Designing a minibinder for a bacterial putative NrdI-like protein

The target is a putative NrdI-like protein from bacteria, with the sequence: MQYIQVYYISLSGNTTDFLKRVNQYICANYGMELNIVNIKDKVKDGESIYFQATEPYFSFLPAYLEGGNGLDTGFTEILTTPLKEFIAYKENRKLCLGVVGSGNRNFNKQFCLTAYQYADTFGFPVIDEFELRGTNEDVGRIGDKMVAMINDREGVK

The starting minibinder is: QPKLTADDVLEYLKERFGFDPEYYDGEKTSPAEKDALRAAVEALLASDSVNDEGRRMLRYIRRNLQ

Backbone model:
């Protein structure tokens, strides 16, 4: 079965739950599946995150942000930096097709901001956003985008 | 003794207060619950029990507890 690679961070389970639902959706609608790798799990298990991506992938992460000391506009990510380190490792950034941001507006008005910071740093787009666990509409929309972008990258139309 | 990391701070606040930034809803949280959570955050920030990453997490939580 053709698959789409995802390297991501999930801290409270929301992003993993979302990705499992996207997997079900693209399996049912495209005969494809996701191969999801939570970089936080690798860190927790003592595994190296410094490995080379071998194919195009997407990244997903929530926003956990601390305001920079003495800076009015500076927000600094927390807990999600292992994903940043993975993407920065060797040529991994060149294979990332885009990033999806998530968050909780009820707690953090800058929800998804970390995804935009990654897009600025690495040069790939933010392709979408979702809140909390995401709606079924979010699942369908993001699943369709990921399939379309993989097919475009591979020249399949 | 090892200082508390950002992960340790989150686990502590979850276990003690049921708090998780990804599920928090201020409209469903009483003023007394908010005050208790703020006090815990300030106590941890005032201590030397938390590492730099943990302190950044505490400042993030403090900023967003309105």
């Amino acid at each position: 079965m053709q698959y789409i690679q995802v390297y991501y961070i999930s801290l409270s389970g929301n992003t993993t739950d979302f990705l499992k639902r996207v997997n079900q959706y693209i399996c049912a609608n495209y005969g494809m599946e996701l191969n999801i790798v939570n970089i936080k799990d690798k860190v927790k298990d003592g595994e190296s995150i410094y490995f080379q991506a071998t194919e195009p992938y997407f990244s997903f992460l929530p926003a956990y942000l601390e305001g920079g000391n003495g800076l009015d506009t500076g927000f600094t990510e927390i807990l999600t930096t292992p994903l940043k380190e993975f993407i920065a490792y060797k040529e991994n950034r060149k294979l990332c097709l885009g990033v999806v941001g998530s968050g909780n507006r009820n707690f953090n008005k800058q929800f998804c901001l970390t995804a935009y910071q990654y897009a600025d740093t690495f040069g790939f787009p933010v392709i979408d956003e979702f809140e909390l666990r995401g709606t079924n509409e979010d699942v369908g929309r993001i699943g369709d985008k990921m399939v379309a972008m993989i097919n475009d990258r591979e020249g399949v139309k | 003794q090892p200082k508390l990391t950002a992960d340790d701070v989150l686990e502590y606040l979850k276990e003690r207060f049921g708090f998780d930034p990804e599920y928090y809803d201020g409209e469903k949280t009483s003023p007394a619950e908010k005050d208790a959570l703020r006090a815990a955050v300030e106590a941890l920030l005032a201590s030397d029990s938390v590492n730099d990453e943990g302190r950044r997490m505490l400042r993030y939580i403090r900023r967003n507890l309105q």

All structures and binding outcomes here come from a model, and none has been measured.

What happens when Y24P and D25S are made together in a binder loop? The variant underperforms the starting design in silico, and neither change is kept. Binder Tyr24 originally rests against target Phe107 and makes a backbone hydrogen bond to target Asn104, while binder Asp25 only grazes target Asn106. Proline could disturb this arrangement, since it lacks both an aromatic ring and a backbone NH. However, the variant cannot be placed reliably on the target, and neither change can be blamed alone.

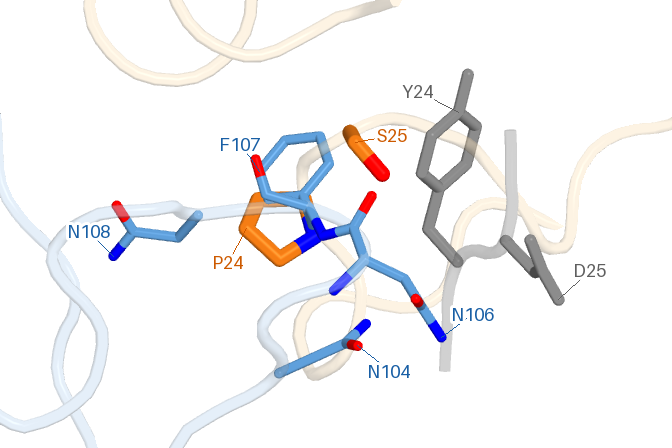
Y24P and D25S are overlaid on the earlier design's pose, with the old side chains in gray, the new ones in orange and target Asn104, Asn106, Phe107 and Asn108 in blue. These views use one predicted model apiece and draw its polar contacts as dashes; the description keeps to bonds found in a majority of the models.

How does the loop respond to Y23L with G26P? This pair outperforms the start by a wide margin in silico and becomes the best design so far. Binder Leu23 gives up the tyrosine's hydrogen bonds to target Ser12 and Asn14, still lies against Asn14 and Arg133, and adds a nonpolar partner in target Leu132. Binder Pro26 meets target Asn106, where glycine had no lasting contact. Better packing and a stiffer loop may both help, though this variant cannot separate them.

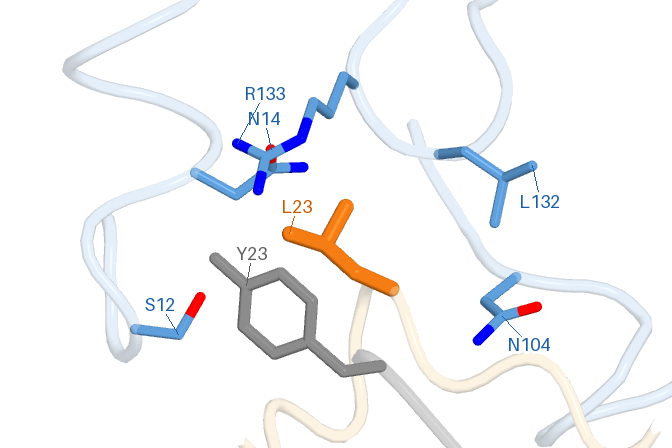
Y23L is shown with target Ser12, Asn14, Asn104, Leu132 and Arg133.

What comes of E53W, in the binder's third helix? In silico it performs on a par with the best design so far, so Glu53 stays. The glutamate's salt bridge to target Lys40 gives way to tryptophan packing against target Leu79 and Pro82. The charge pair and the nonpolar contact may be of similar value here.

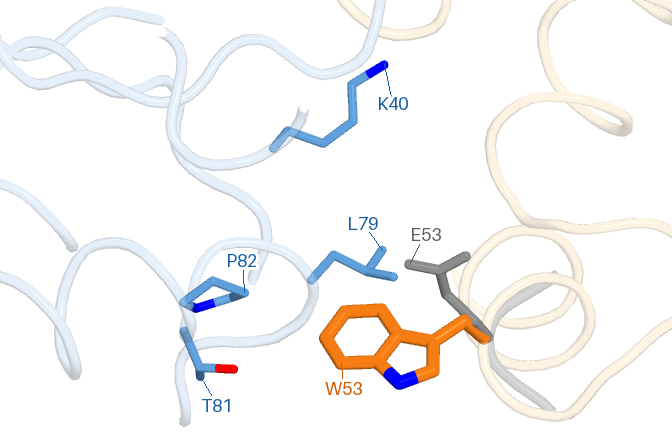
E53W appears beside target Lys40, Leu79, Thr81 and Pro82.

How does G54A, in the same helix, fare? It outperforms the best design so far in silico and is carried forward. Neither glycine nor alanine makes a lasting contact with the target, and binder Glu53 loses its salt bridge to target Lys40, so the contacts do not explain the gain. Alanine favors helices more than glycine does and may steady this part of the binder.

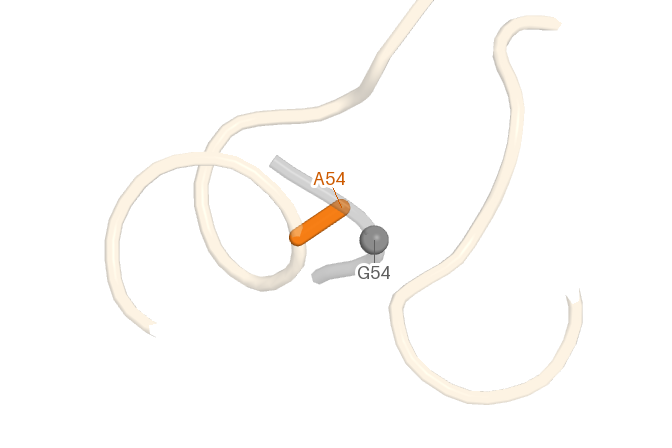
G54A is seen up close, with no target residue near enough to be drawn.

What is the effect of L23Y, which returns tyrosine to the loop? The variant underperforms in silico, and Leu23 is retained. Both side chains lie against target Asn14, Leu132 and Arg133, and tyrosine adds a hydrogen bond to Arg133. Elsewhere, binder Asp7 switches its salt bridge from target Lys40 to Lys44. Because position 23 changes alone, the result suggests that the smaller, nonpolar leucine suits this patch in its own right.

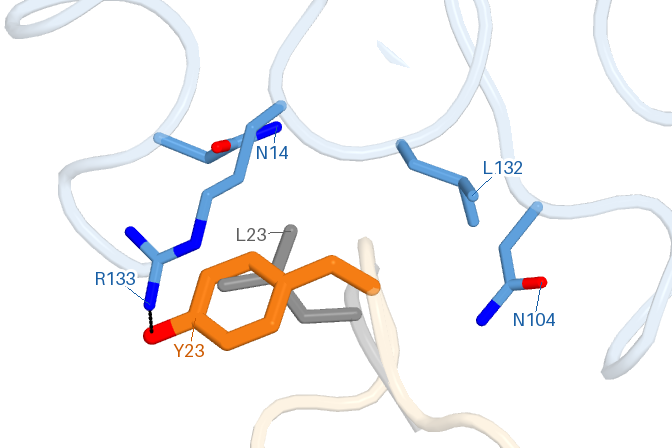
L23Y is drawn with target Asn14, Asn104, Leu132 and Arg133.

Where does R56P, in the third helix, leave the design? It underperforms the best design so far in silico and is dropped. Binder Arg56 forms a salt bridge with target Glu66 and leans on target Ile78, whereas proline keeps only the Ile78 contact. Binder Arg59 picks up a bridge to Glu66, so the cost may come partly from proline interrupting the helix's backbone hydrogen bonds.

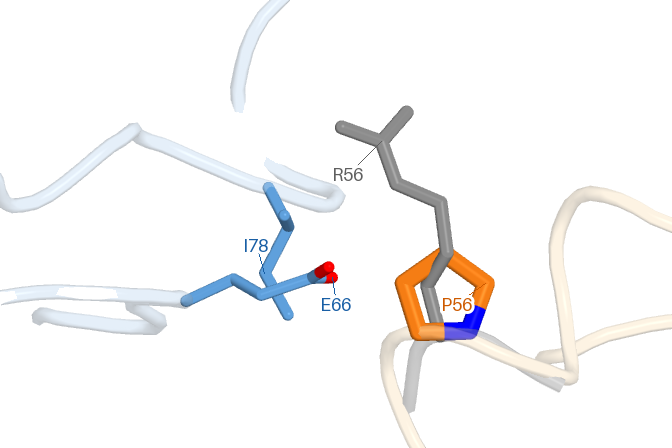
A close-up shows R56P with target Glu66 and Ile78.

What does Y60D do, a turn further along that helix? The variant underperforms by a large margin in silico, so Tyr60 remains. The binder's tyrosine nestles among target Tyr64, Ile78, Phe107 and Asn108, while aspartate merely brushes target Leu65 and Phe107. The binder's own Leu65 also loses contact with Phe107. A short, charged side chain probably leaves this largely nonpolar site unfilled and is costly to shield from water.

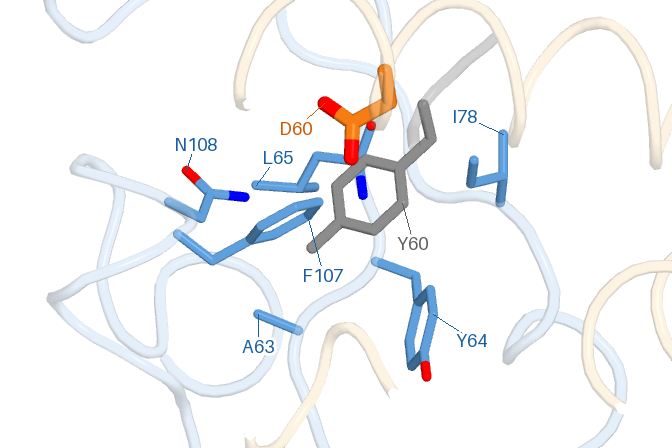
Y60D is shown among target Ala63, Tyr64, Leu65, Ile78, Phe107 and Asn108.

How does the loop change D25F compare? In silico it underperforms the best design so far, and Asp25 is kept. Phenylalanine packs against target Asn106, which the aspartate hardly reaches, so the contacts alone do not account for the loss. One possibility is that a large hydrophobic ring gains little beside a polar amide and remains exposed to water.

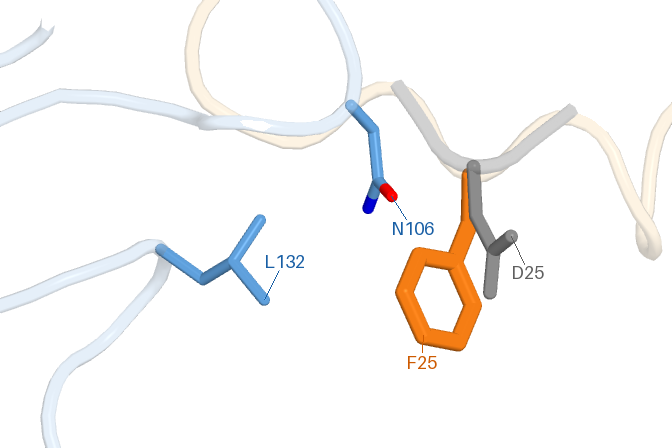
D25F appears with target Asn106 and Leu132.

What follows from combining E22V in the loop with N64Q in the third helix? The pair underperforms heavily in silico and is discarded. Beforehand, binder Glu22 hydrogen-bonds to target Ser12 and Tyr64 and lies against Pro62 and Tyr64, while binder Asn64 contacts target Phe107. The model finds no dependable placement for the variant, leaving its contacts unknown. Valine's side chain cannot form hydrogen bonds, a plausible cost, but the glutamine may contribute too.

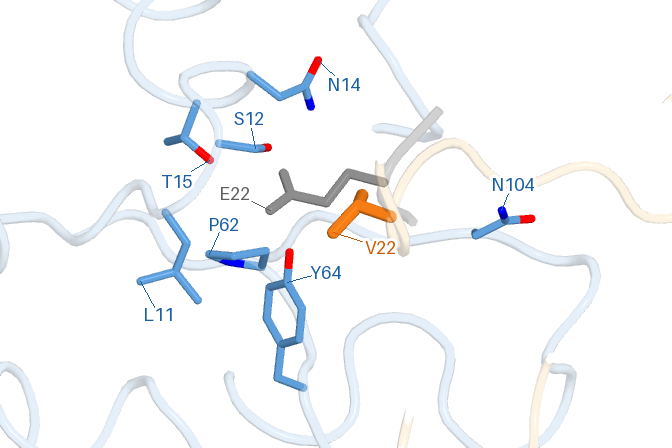
E22V is drawn with nearby target residues, including Ser12, Asn14, Pro62 and Tyr64.

What difference does L10F make in the binder's first helix? The variant roughly matches the best design so far in silico, and Leu10 stays. Phenylalanine keeps the leucine's contact with target Leu11 and also reaches target Tyr64, while binder Arg56 loses its packing against target Ile78. The gain and the loss may offset each other.

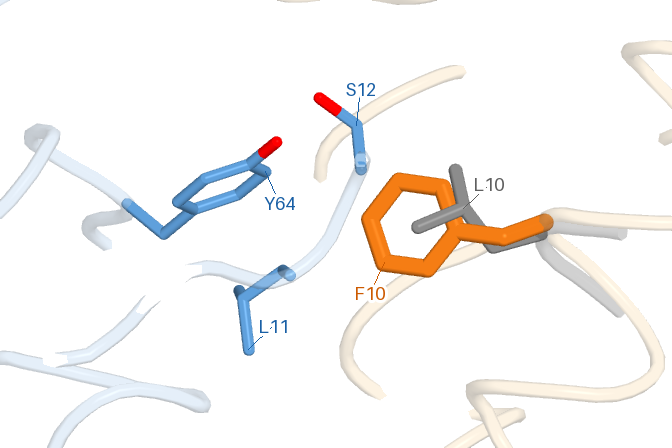
L10F is shown beside target Leu11, Ser12 and Tyr64.

What about L10Q at the same position? This variant also comes out about level in silico and is not adopted. Glutamine touches target Ser12 as well as Leu11, and binder Leu23 loses contact with target Asn14. With aliphatic, aromatic and polar side chains faring alike, binder position 10 appears tolerant.

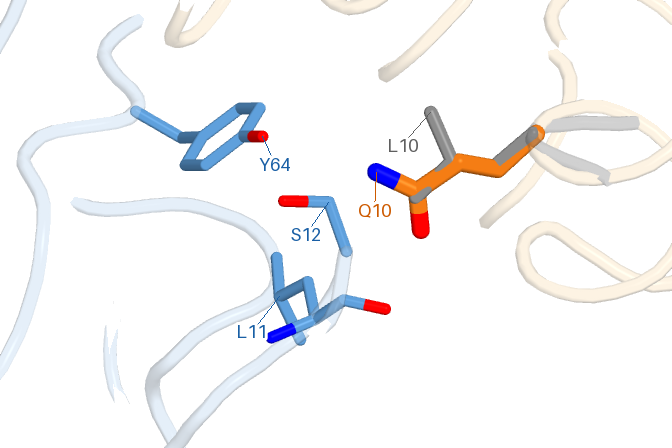
A close-up shows L10Q with target Leu11, Ser12 and Tyr64.

How does the design fare with D20S in the loop and N64Y in the third helix? It falls far behind, underperforming the best design so far in silico, and both changes are dropped. Binder Asp20 hydrogen-bonds to target Ser12, which the new serine scarcely touches, and binder Lys14 loses its bond to the Ser12 backbone. The new tyrosine keeps the asparagine's contact with target Phe107 and adds Asn108. Lost bonds around Ser12 are a plausible cause, although the tyrosine's bulk cannot be ruled out.

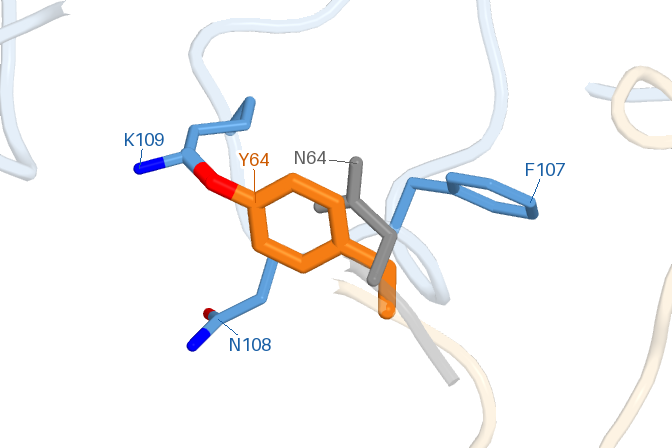
N64Y appears alongside target Phe107, Asn108 and Lys109.

What results from pairing the loop change E22D with the helix change N64G? The variant underperforms in silico and is set aside. The shorter aspartate preserves hydrogen bonds to target Ser12 and Tyr64, but packs against target Asn14 in place of Pro62 and Tyr64. Binder Gly64 only skims target Asn106 and Phe107, where asparagine rested on Phe107, and binder Ile61 loses that ring too. Reduced packing at either site, or a helix loosened by glycine, could be responsible.

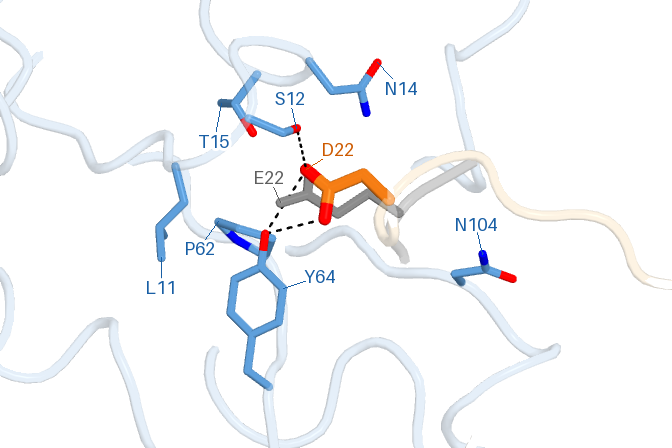
E22D is shown among target residues that include Ser12, Asn14, Pro62 and Tyr64.

How does the loop take P26Q? Glutamine underperforms proline in silico, so Pro26 stays. The proline ring sits against target Asn106, whereas glutamine makes only glancing contact, and binder Leu23 no longer meets target Asn14. This suggests that proline both supplies a contact and holds the loop in a useful shape.

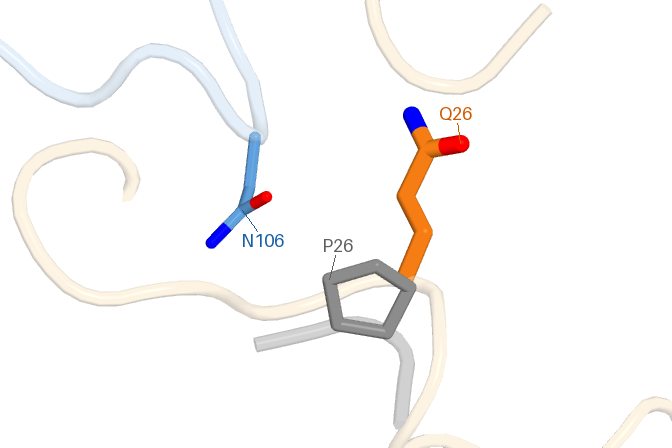
P26Q is drawn next to target Asn106.

What is the outcome of M57L in the third helix? The variant outperforms the best design so far in silico and takes its place. Binder Met57 contacts target Leu79, and leucine keeps that partner while also reaching target Tyr64. In addition, binder Ala6 now meets target Leu79 and binder Tyr60 meets target Leu65. The branched, less flexible leucine may seat the helix more snugly on this nonpolar surface.

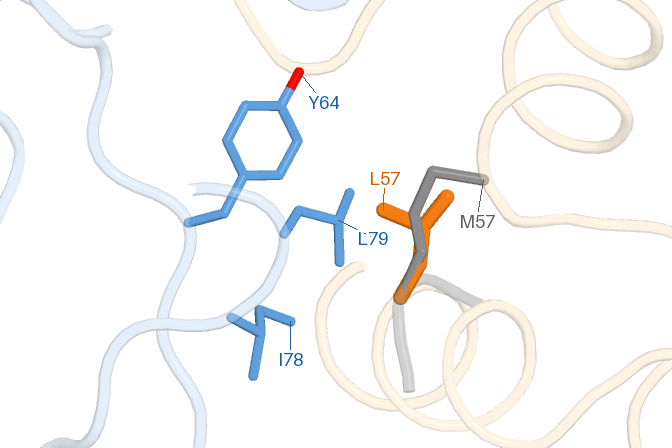
M57L appears with target Tyr64, Ile78 and Leu79.

What happens with D7E in the first helix and N64M in the third? Together they underperform in silico, and neither is kept. Like the aspartate, binder Glu7 forms a salt bridge with target Lys40 and touches Lys44, and methionine preserves the asparagine's contact with target Phe107. The losses lie elsewhere, as binder Ala6, Phe19 and Pro21 part from target Leu79, Phe107 and Tyr64, respectively. Either longer side chain might nudge the binder out of position.

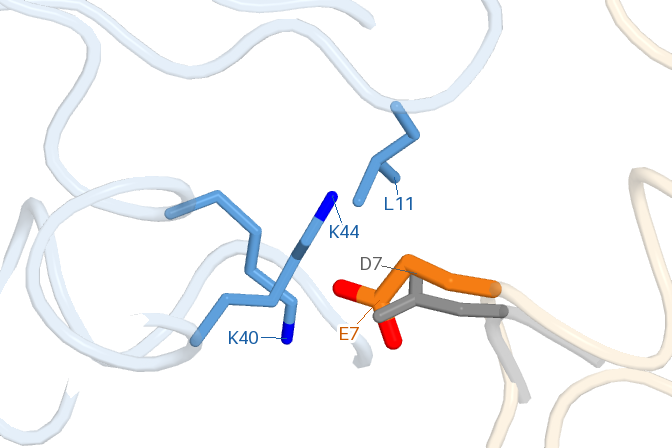
A close-up shows D7E with target Leu11, Lys40 and Lys44.

The best design overall carries Y23L, G26P, G54A and M57L. It far outperforms the start in silico, and its interface is predicted with confidence. Its sequence is: QPKLTADDVLEYLKERFGFDPELYDPEKTSPAEKDALRAAVEALLASDSVNDEARRLLRYIRRNLQ

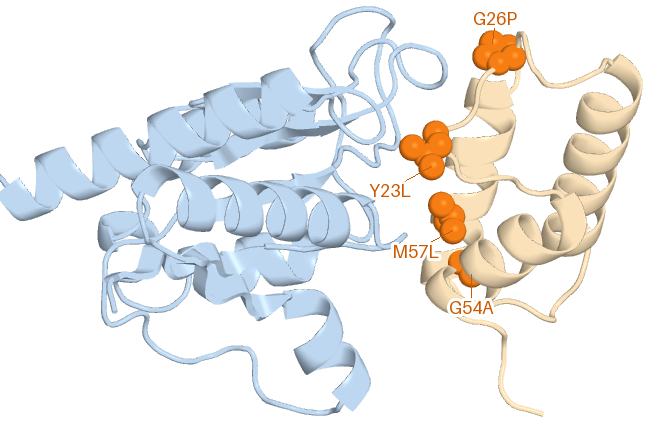
The whole final complex is shown with the target in pale blue, the binder in pale orange and the side chains that differ from the start as orange spheres.

For this target, the predictions favor a binder whose third helix covers the nonpolar surface formed by target Tyr64, Ile78, Leu79 and Phe107. That means a large aromatic residue at binder position 60, leucine at 57 and helix-friendly alanine at 54, with binder Phe19, Pro21, Tyr24, Ile61 and Leu65 gathered around target Phe107. In the binder's loop, they favor leucine at 23, proline at 26 and aspartate over phenylalanine at 25. Binder Asp20 and Glu22, which hydrogen-bond around target Ser12, Asn14 and Tyr64, seem worth keeping, as do binder Tyr24 and Asn64, although each is changed only alongside another residue. Binder Asp7 and Arg56 supply opposite charges for target Lys40 and Glu66, while binder positions 10 and 53 tolerate the replacements tried. The predictions disfavor a short, charged residue at binder position 60 or proline at 56, and they do not reliably reward a bulkier side chain just because it touches more of the target.